# Minibinder mutations against an archaeal cytidylate kinase

The target was cytidylate kinase from Archaea.

Target sequence: MIITIGGLPGSGSTTVARILSARLGLEYISSGEIFRELAKERGVTLEEFGKIAEADDTIDRMIDERQKKIASSREDLIVEGRLSGILLREYANLTVWLKAPLDVRVERVTERDALDRSRLLTLIKEREHSEWIRYNEYYGVDLKDLSLYDLVIDTSRWSAEEVTDIILMAVELSSG

Starting binder sequence: QDIRLSPSIQDVIREFFLIMRELNAAGQPARLVVYAEDLPDGRVAIYAVVLDSDDDFDPDSDGADYLFREVRDQ

In silico complex, binder last:
């Protein structure tokens, strides 16, 4: 069984994916874990690879390609990533997108990162727009088009545990 | 601010998920959307809806065949 969890920063996707992985006993694969693996393959520290990734925007594509390679050859995974539900659609038993309004997402990231809210709002808007353009150019994909997902959940009014409970209902019904 | 899922909403989510799967299996793309919104009077409306791929959803419309709405106090 392969389940994909996607969402923009501050949507709760990482927290939900980790809880889901623990409850189902499925392996959690994230962009962060793949990033760590890529750093190890290059023989550099995470800090050194972070500097490389800041200067080279193709690292995100390498992460996406690694997720696809893993999903094509393995089973029993929770794969978390913004494009995972789209790129891994042919391997996934369930594709989930977690959304939240921008102001909710900014507040969650502000509390986590201890940044100035006004500056963070500007940075998030610019980053999300840049990603939307970049993924459209690379994959012909519109991140704003949620029609490709099986399940879309707005996380703004539920705990991560309750969001996970919704997903578990769908997982139970998706087992074949 | 966290909203518990009532037994009614849980039953609807399961029913609508199966409907969504049957539509997709019949070649009719569909997705299940679950969300909540604050109402002006301080209550919360909870929605479960099955949407086809490109339709805009309006909860005040009679246009959705599979729409559930529950209003509750916080």
């Amino acid at each position: 069984m392969i389940i994909t969890i996607g969402g923009l920063p501050g949507s709760g996707s990482t927290t939900v994916a980790r809880i889901l992985s623990a409850r189902l006993g499925l392996e959690y694969i994230s962009s962060g874990e793949i990033f760590r693996e890529l750093a190890k393959e290059r023989g550099v520290t995470l800090e050194e690879f972070g500097k490389i990734a800041e200067a080279d925007d193709t690292i995100d594509r390498m992460i996406d390609e690694r997720q696809k390679k893993i999903a094509s050859s393995r089973e029993d995974l929770i794969v978390e990533g913004r494009l995972s539900g789209i790129l891994l659609r042919e391997y996934a038993n369930l594709t989930v997108w977690l959304k939240a309004p921008l102001d909710v997402r900014v507040e969650r990231v502000t509390e986590r990162d201890a940044l100035d809210r006004s500056r963070l709002l500007t940075l998030i808007k610019e980053r999300e727009h840049s990603e939307w353009i970049r993924y459209n150019e690379y994959y012909g994909v519109d991140l704003k088009d949620l029609s490709l997902y099986d399940l879309v959940i707005d996380t703004s009014r539920w705990s991560a545990e309750e969001v996970t409970d919704i997903i578990l209902m769908a997982v139970e019904l998706s087992s074949g | 601010q966290d909203i518990r899922l009532s037994p009614s909403i849980q039953d609807v989510i399961r029913e609508f998920f199966l409907i969504m799967r049957e539509l997709n299996a019949a070649g009719q793309p569909a997705r299940l959307v679950v969300y909540a919104e604050d109402l002006p009077d301080g209550r919360v409306a909870i929605y479960a809806v099955v949407l086809d791929s490109d339709d805009d959803f309006d909860p005040d419309s009679d246009g959705a065949d599979y729409l559930f709405r529950e209003v509750r106090d916080q």

Every structure and effect on binding described here was a computed prediction, presumably a reasonable guess but never a measurement.

1. The first mutant combined Q to M at position 10, R to W at position 31 and V to I at position 44, and the predicted call was enhanced binding. On the binder's first helix, Q10 had rested against target M169, whereas M10 lay against target I166. On the first strand, R31 had touched target L146 and S147, and W31 kept S147. On the second strand, I44 reached target R157, where V44 had made no lasting contact. Binder R14 also gained a salt bridge to target E172. Added nonpolar surface plausibly helped, though no single mutation could take the credit. This mutant became the parent sequence.

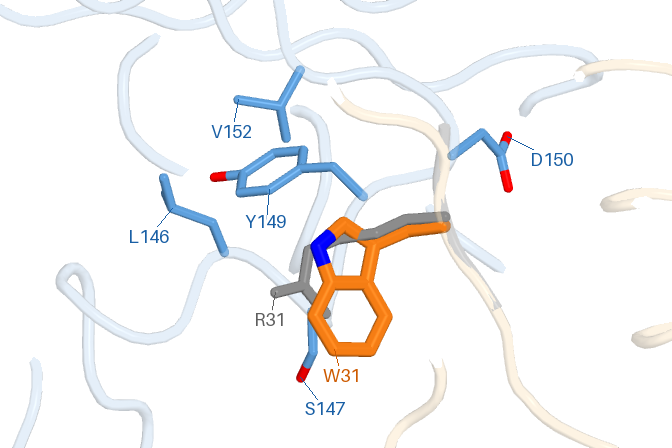
R to W at position 31 beside target L146, S147 and V152, with the old side chain gray, the new one orange and target residues blue. Each close-up shows one of several predicted models, with close polar atoms joined by dashes; the text goes by what most predictions agree on, which may be fewer bonds.

2. With A to F at position 36, the binder was predicted to grip the target better. In the first strand, A36 had touched target R157 and W158. F36 kept both and added packing and a backbone hydrogen bond with target D154. Elsewhere, binder I3 gained a backbone hydrogen bond to target W158, binder I9 met the same tryptophan, and binder M10 reached target D165. The ring probably filled space that alanine had left open and helped seat the surrounding interface. The mutation was carried into the parent sequence.

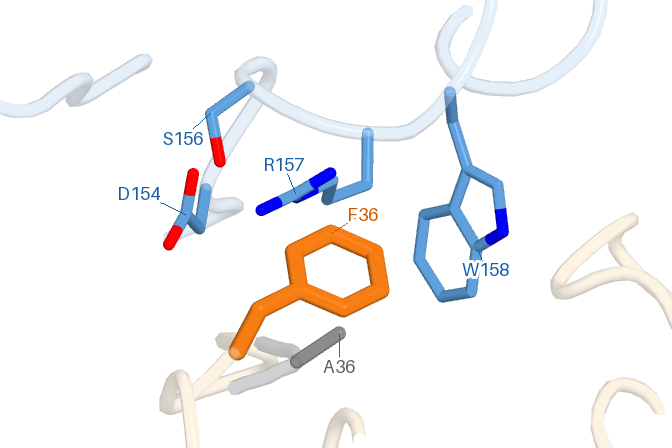
A to F at position 36, with target D154, S156, R157 and W158.

3. As far as predicted binding went, L to F at position 18 was neutral. L18, on the first helix, had leaned on target L173, which F18 only grazed, while binder F17 picked up target M169. The larger ring apparently offered nothing over leucine, and the parent sequence was kept.

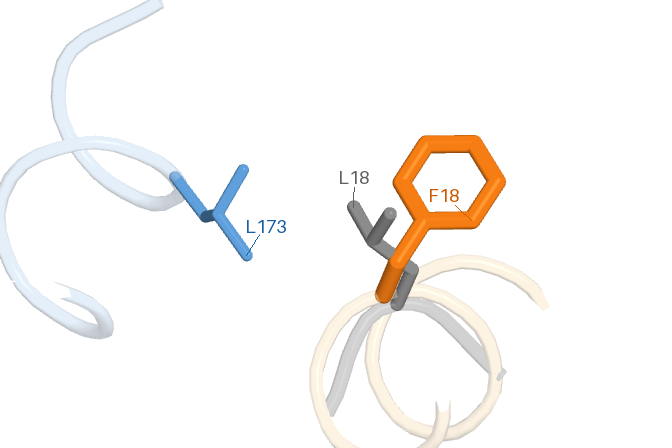
L to F at position 18, with target L173.

4. If the binder carried Q to R at position 74, its affinity was expected to hold steady. The terminal glutamine had no stable contact, and the arginine merely brushed target R157, probably too lightly for the like charges to matter. The mutation was not adopted.

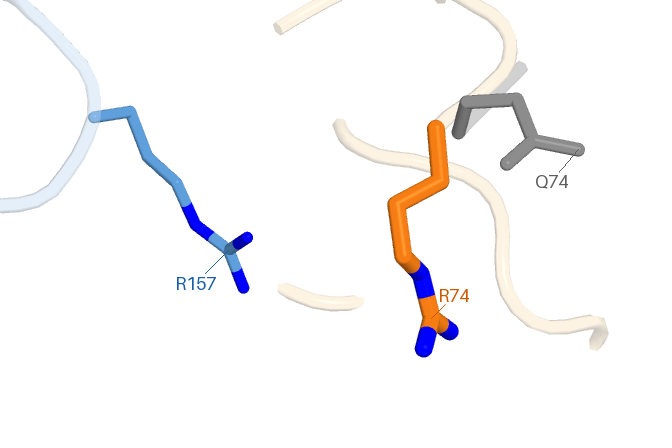
Q to R at position 74, with target R157.

5. The mutant with R to V at position 4, W to H at position 31 and V to M at position 34 was predicted to bind far less tightly than the parent sequence. Loop residue R4 had skimmed target W158 and E162, while V4 settled against target E162 and D165. H31 hydrogen-bonded to the backbone of target S147 but lacked the contacts with target L146 and V152 that W31 made in the parent sequence. V34 had paired its backbone with target V152 and D154 and rested on target W158, whereas M34 kept only the V152 pairing. The binder shifted, forming some new contacts but losing others, including the salt bridge from its R14 to target E172. Valine suits a strand better than methionine does, so weakened pairing was a plausible cause, though it was never isolated. All three mutations were discarded.

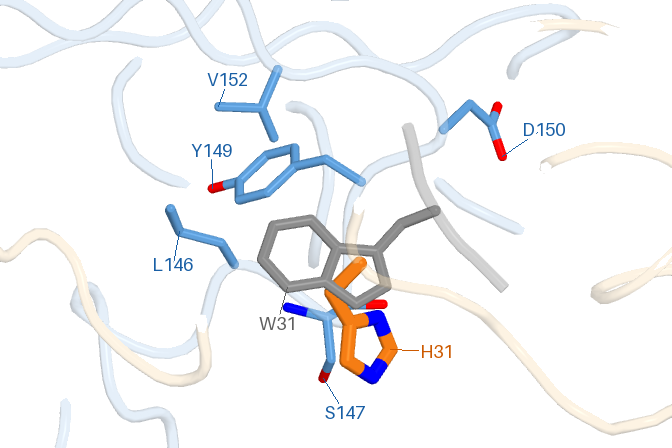
W to H at position 31, with target L146, S147 and V152.

6. Checked in silico, D to R at position 2, I to V at position 3 and S to E at position 8 together looked like a wash. In the N-terminal loop, R2 touched target W158 and S159 and hydrogen-bonded to the W158 backbone, where D2 had no regular partner. V3 kept the isoleucine's contacts and added backbone pairing with target R157. Helix position 8 stayed off the target. Binder Q1 gained a backbone hydrogen bond to target R157, but binder I9 lost target W158. Extra bonds from a presumably mobile terminus seemed to be worth little, and the parent sequence stood.

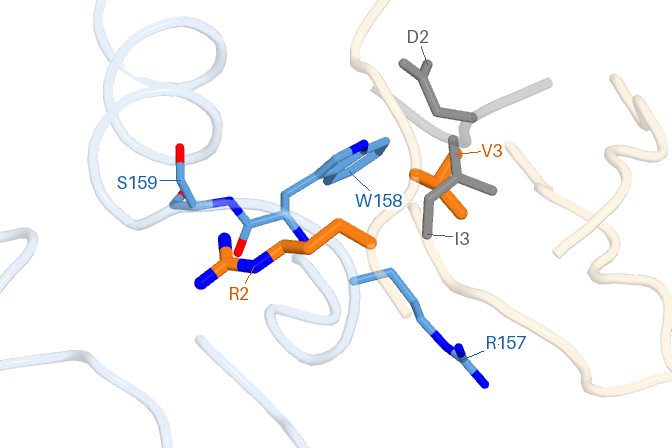
I to V at position 3 and D to R at position 2, with target R157, W158 and S159.

7. For R to L at position 21, the predicted call was no real change in binding. R21, on the first helix, had formed a salt bridge with target D150 and hydrogen bonds with target S174 and the N93 backbone. L21 traded these for contact with target L173, and binder F17 gained target M169. Nonpolar packing may have offset the lost polar bonds, whose net value is often modest near water. The parent sequence kept R21.

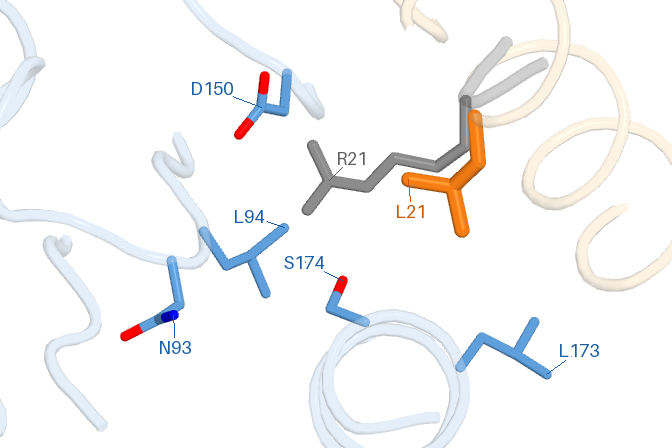
R to L at position 21, with target N93, D150, L173 and S174.

8. With I to V at position 3 alone, the modelled binder gripped the target about the same. V3 preserved the backbone hydrogen bond to target W158 but no longer lay against target R157, suggesting that the isoleucine's extra carbon contributed little. The mutation was not carried forward.

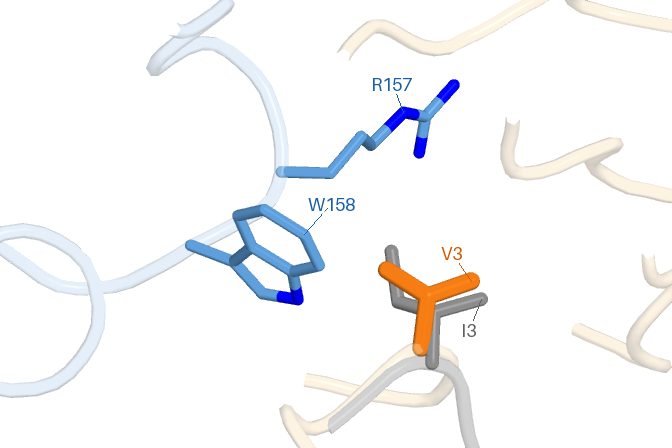
I to V at position 3, with target R157 and W158.

9. As far as computed binding went, D to R at position 2 by itself was neutral. Where D2 had been free of the target, R2 made glancing contact with target R157, W158 and S159, and binder Q1 and I3 gained backbone hydrogen bonds to target R157. Added bonds at this terminus again brought no apparent benefit, and D2 stayed.

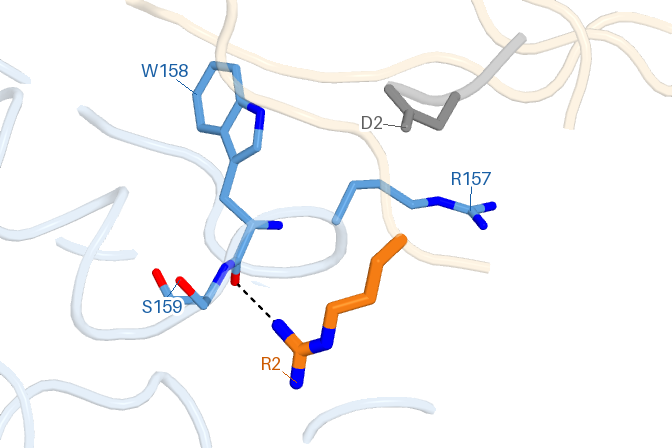
D to R at position 2, with target R157, W158 and S159 and the old binder overlaid on the new pose.

10. Were the binder to carry R to I at position 4, its predicted affinity would stay level. Both side chains only skimmed target W158 and E162, which probably explained why removing the charge mattered so little. The parent sequence was unchanged.

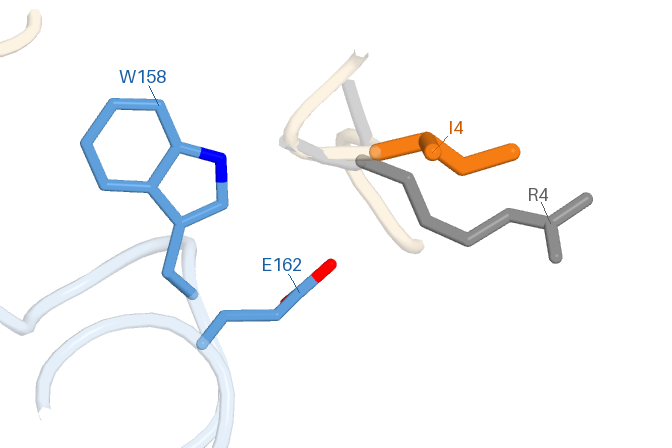
R to I at position 4, with target W158 and E162.

11. The mutant with V to A at position 49 was expected to bind about as well as the parent sequence. Neither residue engaged the target from this second-strand site. Binder S53 gained a backbone hydrogen bond to target S147 without evident effect, and V49 was retained.

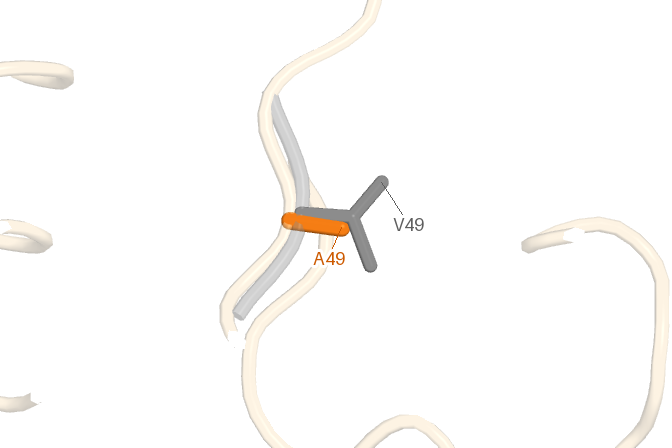
V to A at position 49, with no target residue near enough to be drawn.

12. Checked in silico, F to I at position 36 looked like a downgrade. I36 still touched target R157 and W158 but lost the packing and backbone hydrogen bond with target D154. The contacts that binder I3, I9 and M10 had gained with F36 also disappeared. This reversal of the second mutant's gains suggested that the site needed the ring's reach and flat shape as well as nonpolar character. F36 remained.

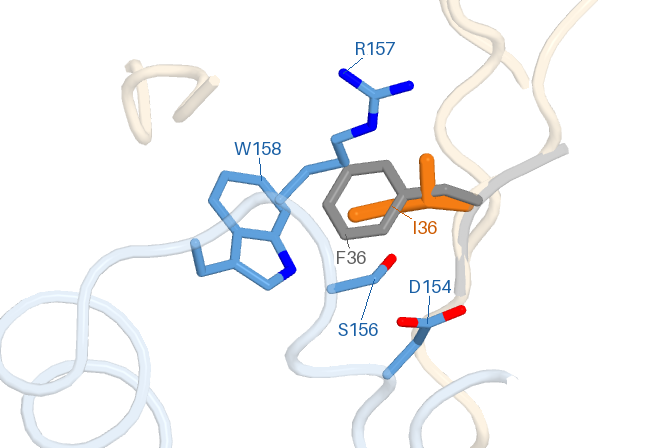
F to I at position 36, with target D154, S156, R157 and W158.

13. For D to R at position 2, V to A at position 49 and S to A at position 53, the predicted call was essentially unchanged binding. Unlike D2, R2 formed a salt bridge with target E162. Position 49 stayed out of contact, and loop residue A53 made a backbone hydrogen bond to target S147, which S53 had scarcely reached. Binder Q1 and I3 again added backbone bonds to target R157. These extra contacts did not explain the flat result, and none of the mutations was kept.

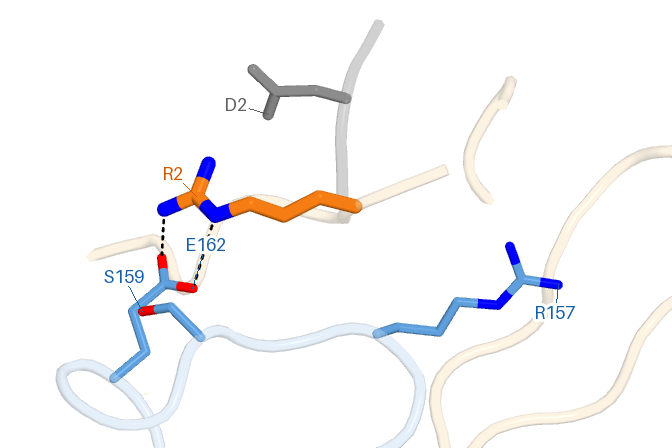
D to R at position 2, with target R157, S159 and E162 and the old binder overlaid on the new pose.

14. With D to R at position 2, L to V at position 51 and A to P at position 64, the binder's predicted grip was about the same. R2 only brushed target R157, W158 and S159. Strand position 51 and loop position 64 had no lasting target contact before or after, which probably made them tolerant of change. Binder W31 exchanged target L146 and V152 for D150. The parent sequence was retained.

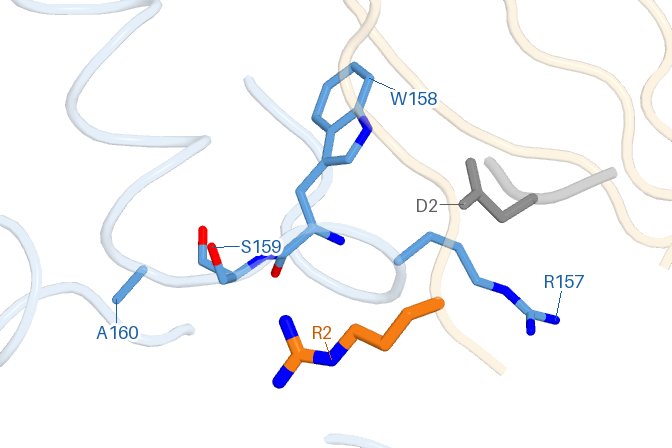
D to R at position 2, with target R157, W158, S159 and A160 and the old binder overlaid on the new pose.

15. For predicted binding, the combination of F to L at position 17, R to L at position 21 and F to I at position 36 was strongly detrimental. On the first helix, F17 had spanned target L94, A170 and L173, and L17 lost L94 while gaining target M169. L21 replaced the arginine's polar bonds with packing against target L173 and S174. I36 again lost target D154, and binder I9 left target W158. Alone, L21 had been neutral and I36 harmful, so the larger drop pointed to L17 or to the changes compounding. The mutant was set aside.

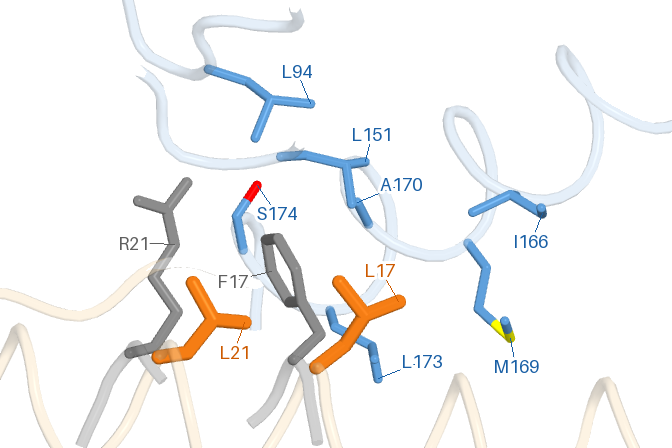
F to L at position 17 and R to L at position 21, with target L94, M169, A170, L173 and S174.

16. If the binder carried I to Q at position 3, L to W at position 18 and S to K at position 53, its affinity was expected to fall sharply. Binder I3 had engaged target R157 and W158, binder L18 had rested on target L173, and binder S53 had grazed target S147. The mutant could not be placed reliably on the target, so there were no trustworthy new contacts to explain the loss or single out a mutation. The parent sequence stood.

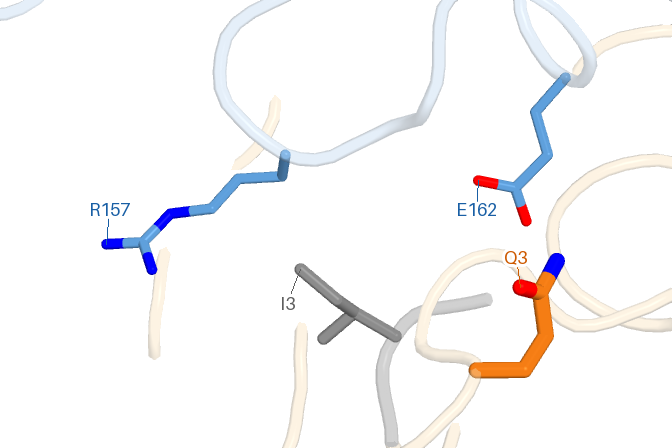
I to Q at position 3, with target R157 and E162 and the mutant overlaid on the pose of the parent sequence.

17. The mutant with L to W at position 5 was predicted to bind less tightly than the parent sequence. Loop residue L5 had nestled among target W158, E162 and I166, with a backbone hydrogen bond to E162. W5 kept those neighbors and added target D165 but lost the bond. Binder I3 also lost its backbone bond to target W158, binder I9 its packing there, and binder M10 its contact with target D165. The bulky indole probably crowded these residues away, and L5 was kept.

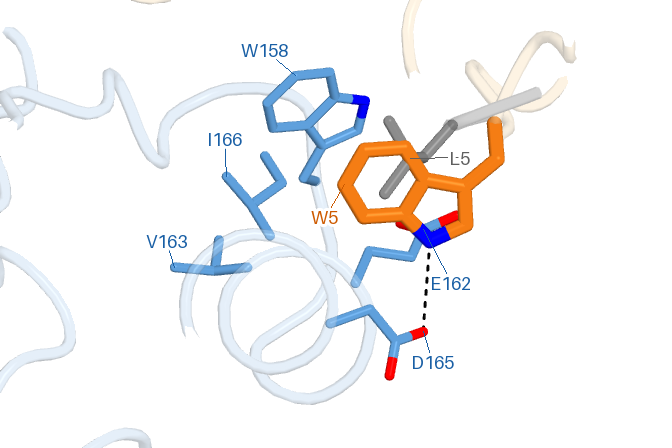
L to W at position 5, with target W158, E162, D165 and I166.

18. Checked in silico, I to Y at position 9, F to Y at position 36 and I to P at position 44 together looked like a major downgrade. Y9 lost the isoleucine's contact with target W158, Y36 kept target R157 but lost D154 and W158, and P44 no longer reached target R157. Binder M10 also lost target D165, and binder R21 its bonds to target N93 and D150. Proline may have disturbed the second strand, or either tyrosine may have fitted poorly, but the effects could not be separated. None was adopted.

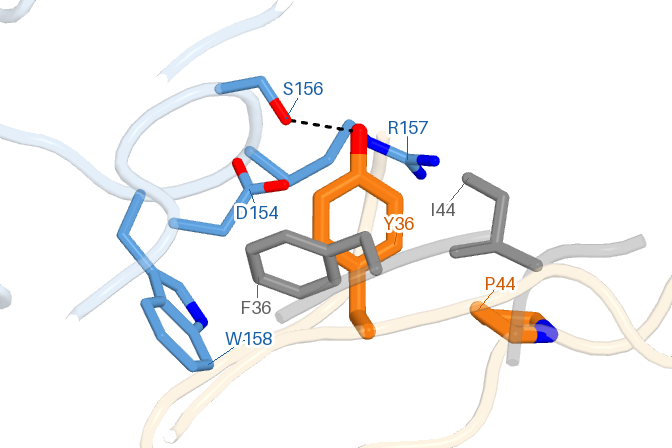
F to Y at position 36 and I to P at position 44, with target D154, S156, R157 and W158.

The best design overall was the second mutant, carrying Q to M at position 10, R to W at position 31, A to F at position 36 and V to I at position 44. It was predicted to bind better than the starting binder, and its interface was modelled with confidence.

Final binder sequence: QDIRLSPSIMDVIREFFLIMRELNAAGQPAWLVVYFEDLPDGRIAIYAVVLDSDDDFDPDSDGADYLFREVRDQ

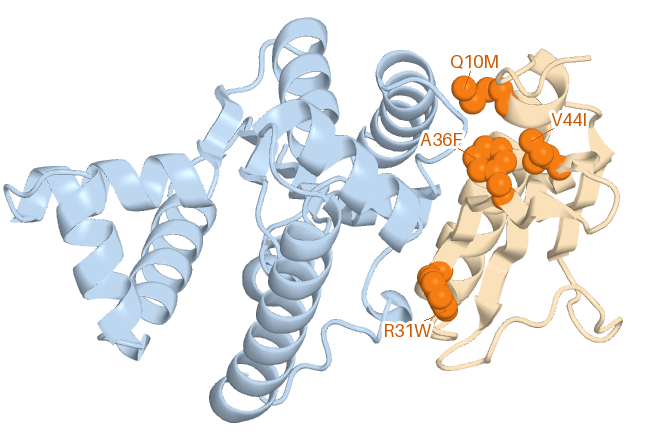
The whole final complex, with the target pale blue, the binder pale orange and side chains that differ from the start as orange spheres.

The predictions favored a binder that paired a strand with the target and covered the adjoining nonpolar surface with a helix. Binder L32 and V34 supplied the backbone pairing with target D150, V152 and D154. The clearest side-chain preference was phenylalanine at position 36, against target D154, R157 and W158, where it beat both alanine and isoleucine. Aliphatic binder residues L5, I9, V34 and I46 also surrounded target W158. On the helix, nonpolar M10, I13, F17 and L18 covered target L94, I166, M169, A170 and L173. Binder M10, W31 and I44 were supported only as a group. Binder R14, R21 and D38 complemented the charges of target E172, D150 and R157, respectively, although leucine served about as well at position 21.

The predictions argued against tryptophan at binder position 5 and isoleucine at 36. Methionine at 34, leucine at 17, tyrosine at 9 or 36 and proline at 44 were suspect, but appeared only alongside other mutations, and the combination of Q3, W18 and K53 fared badly without a clear cause. Extra polar contacts from the binder's termini and mutations away from the interface brought no predicted gain.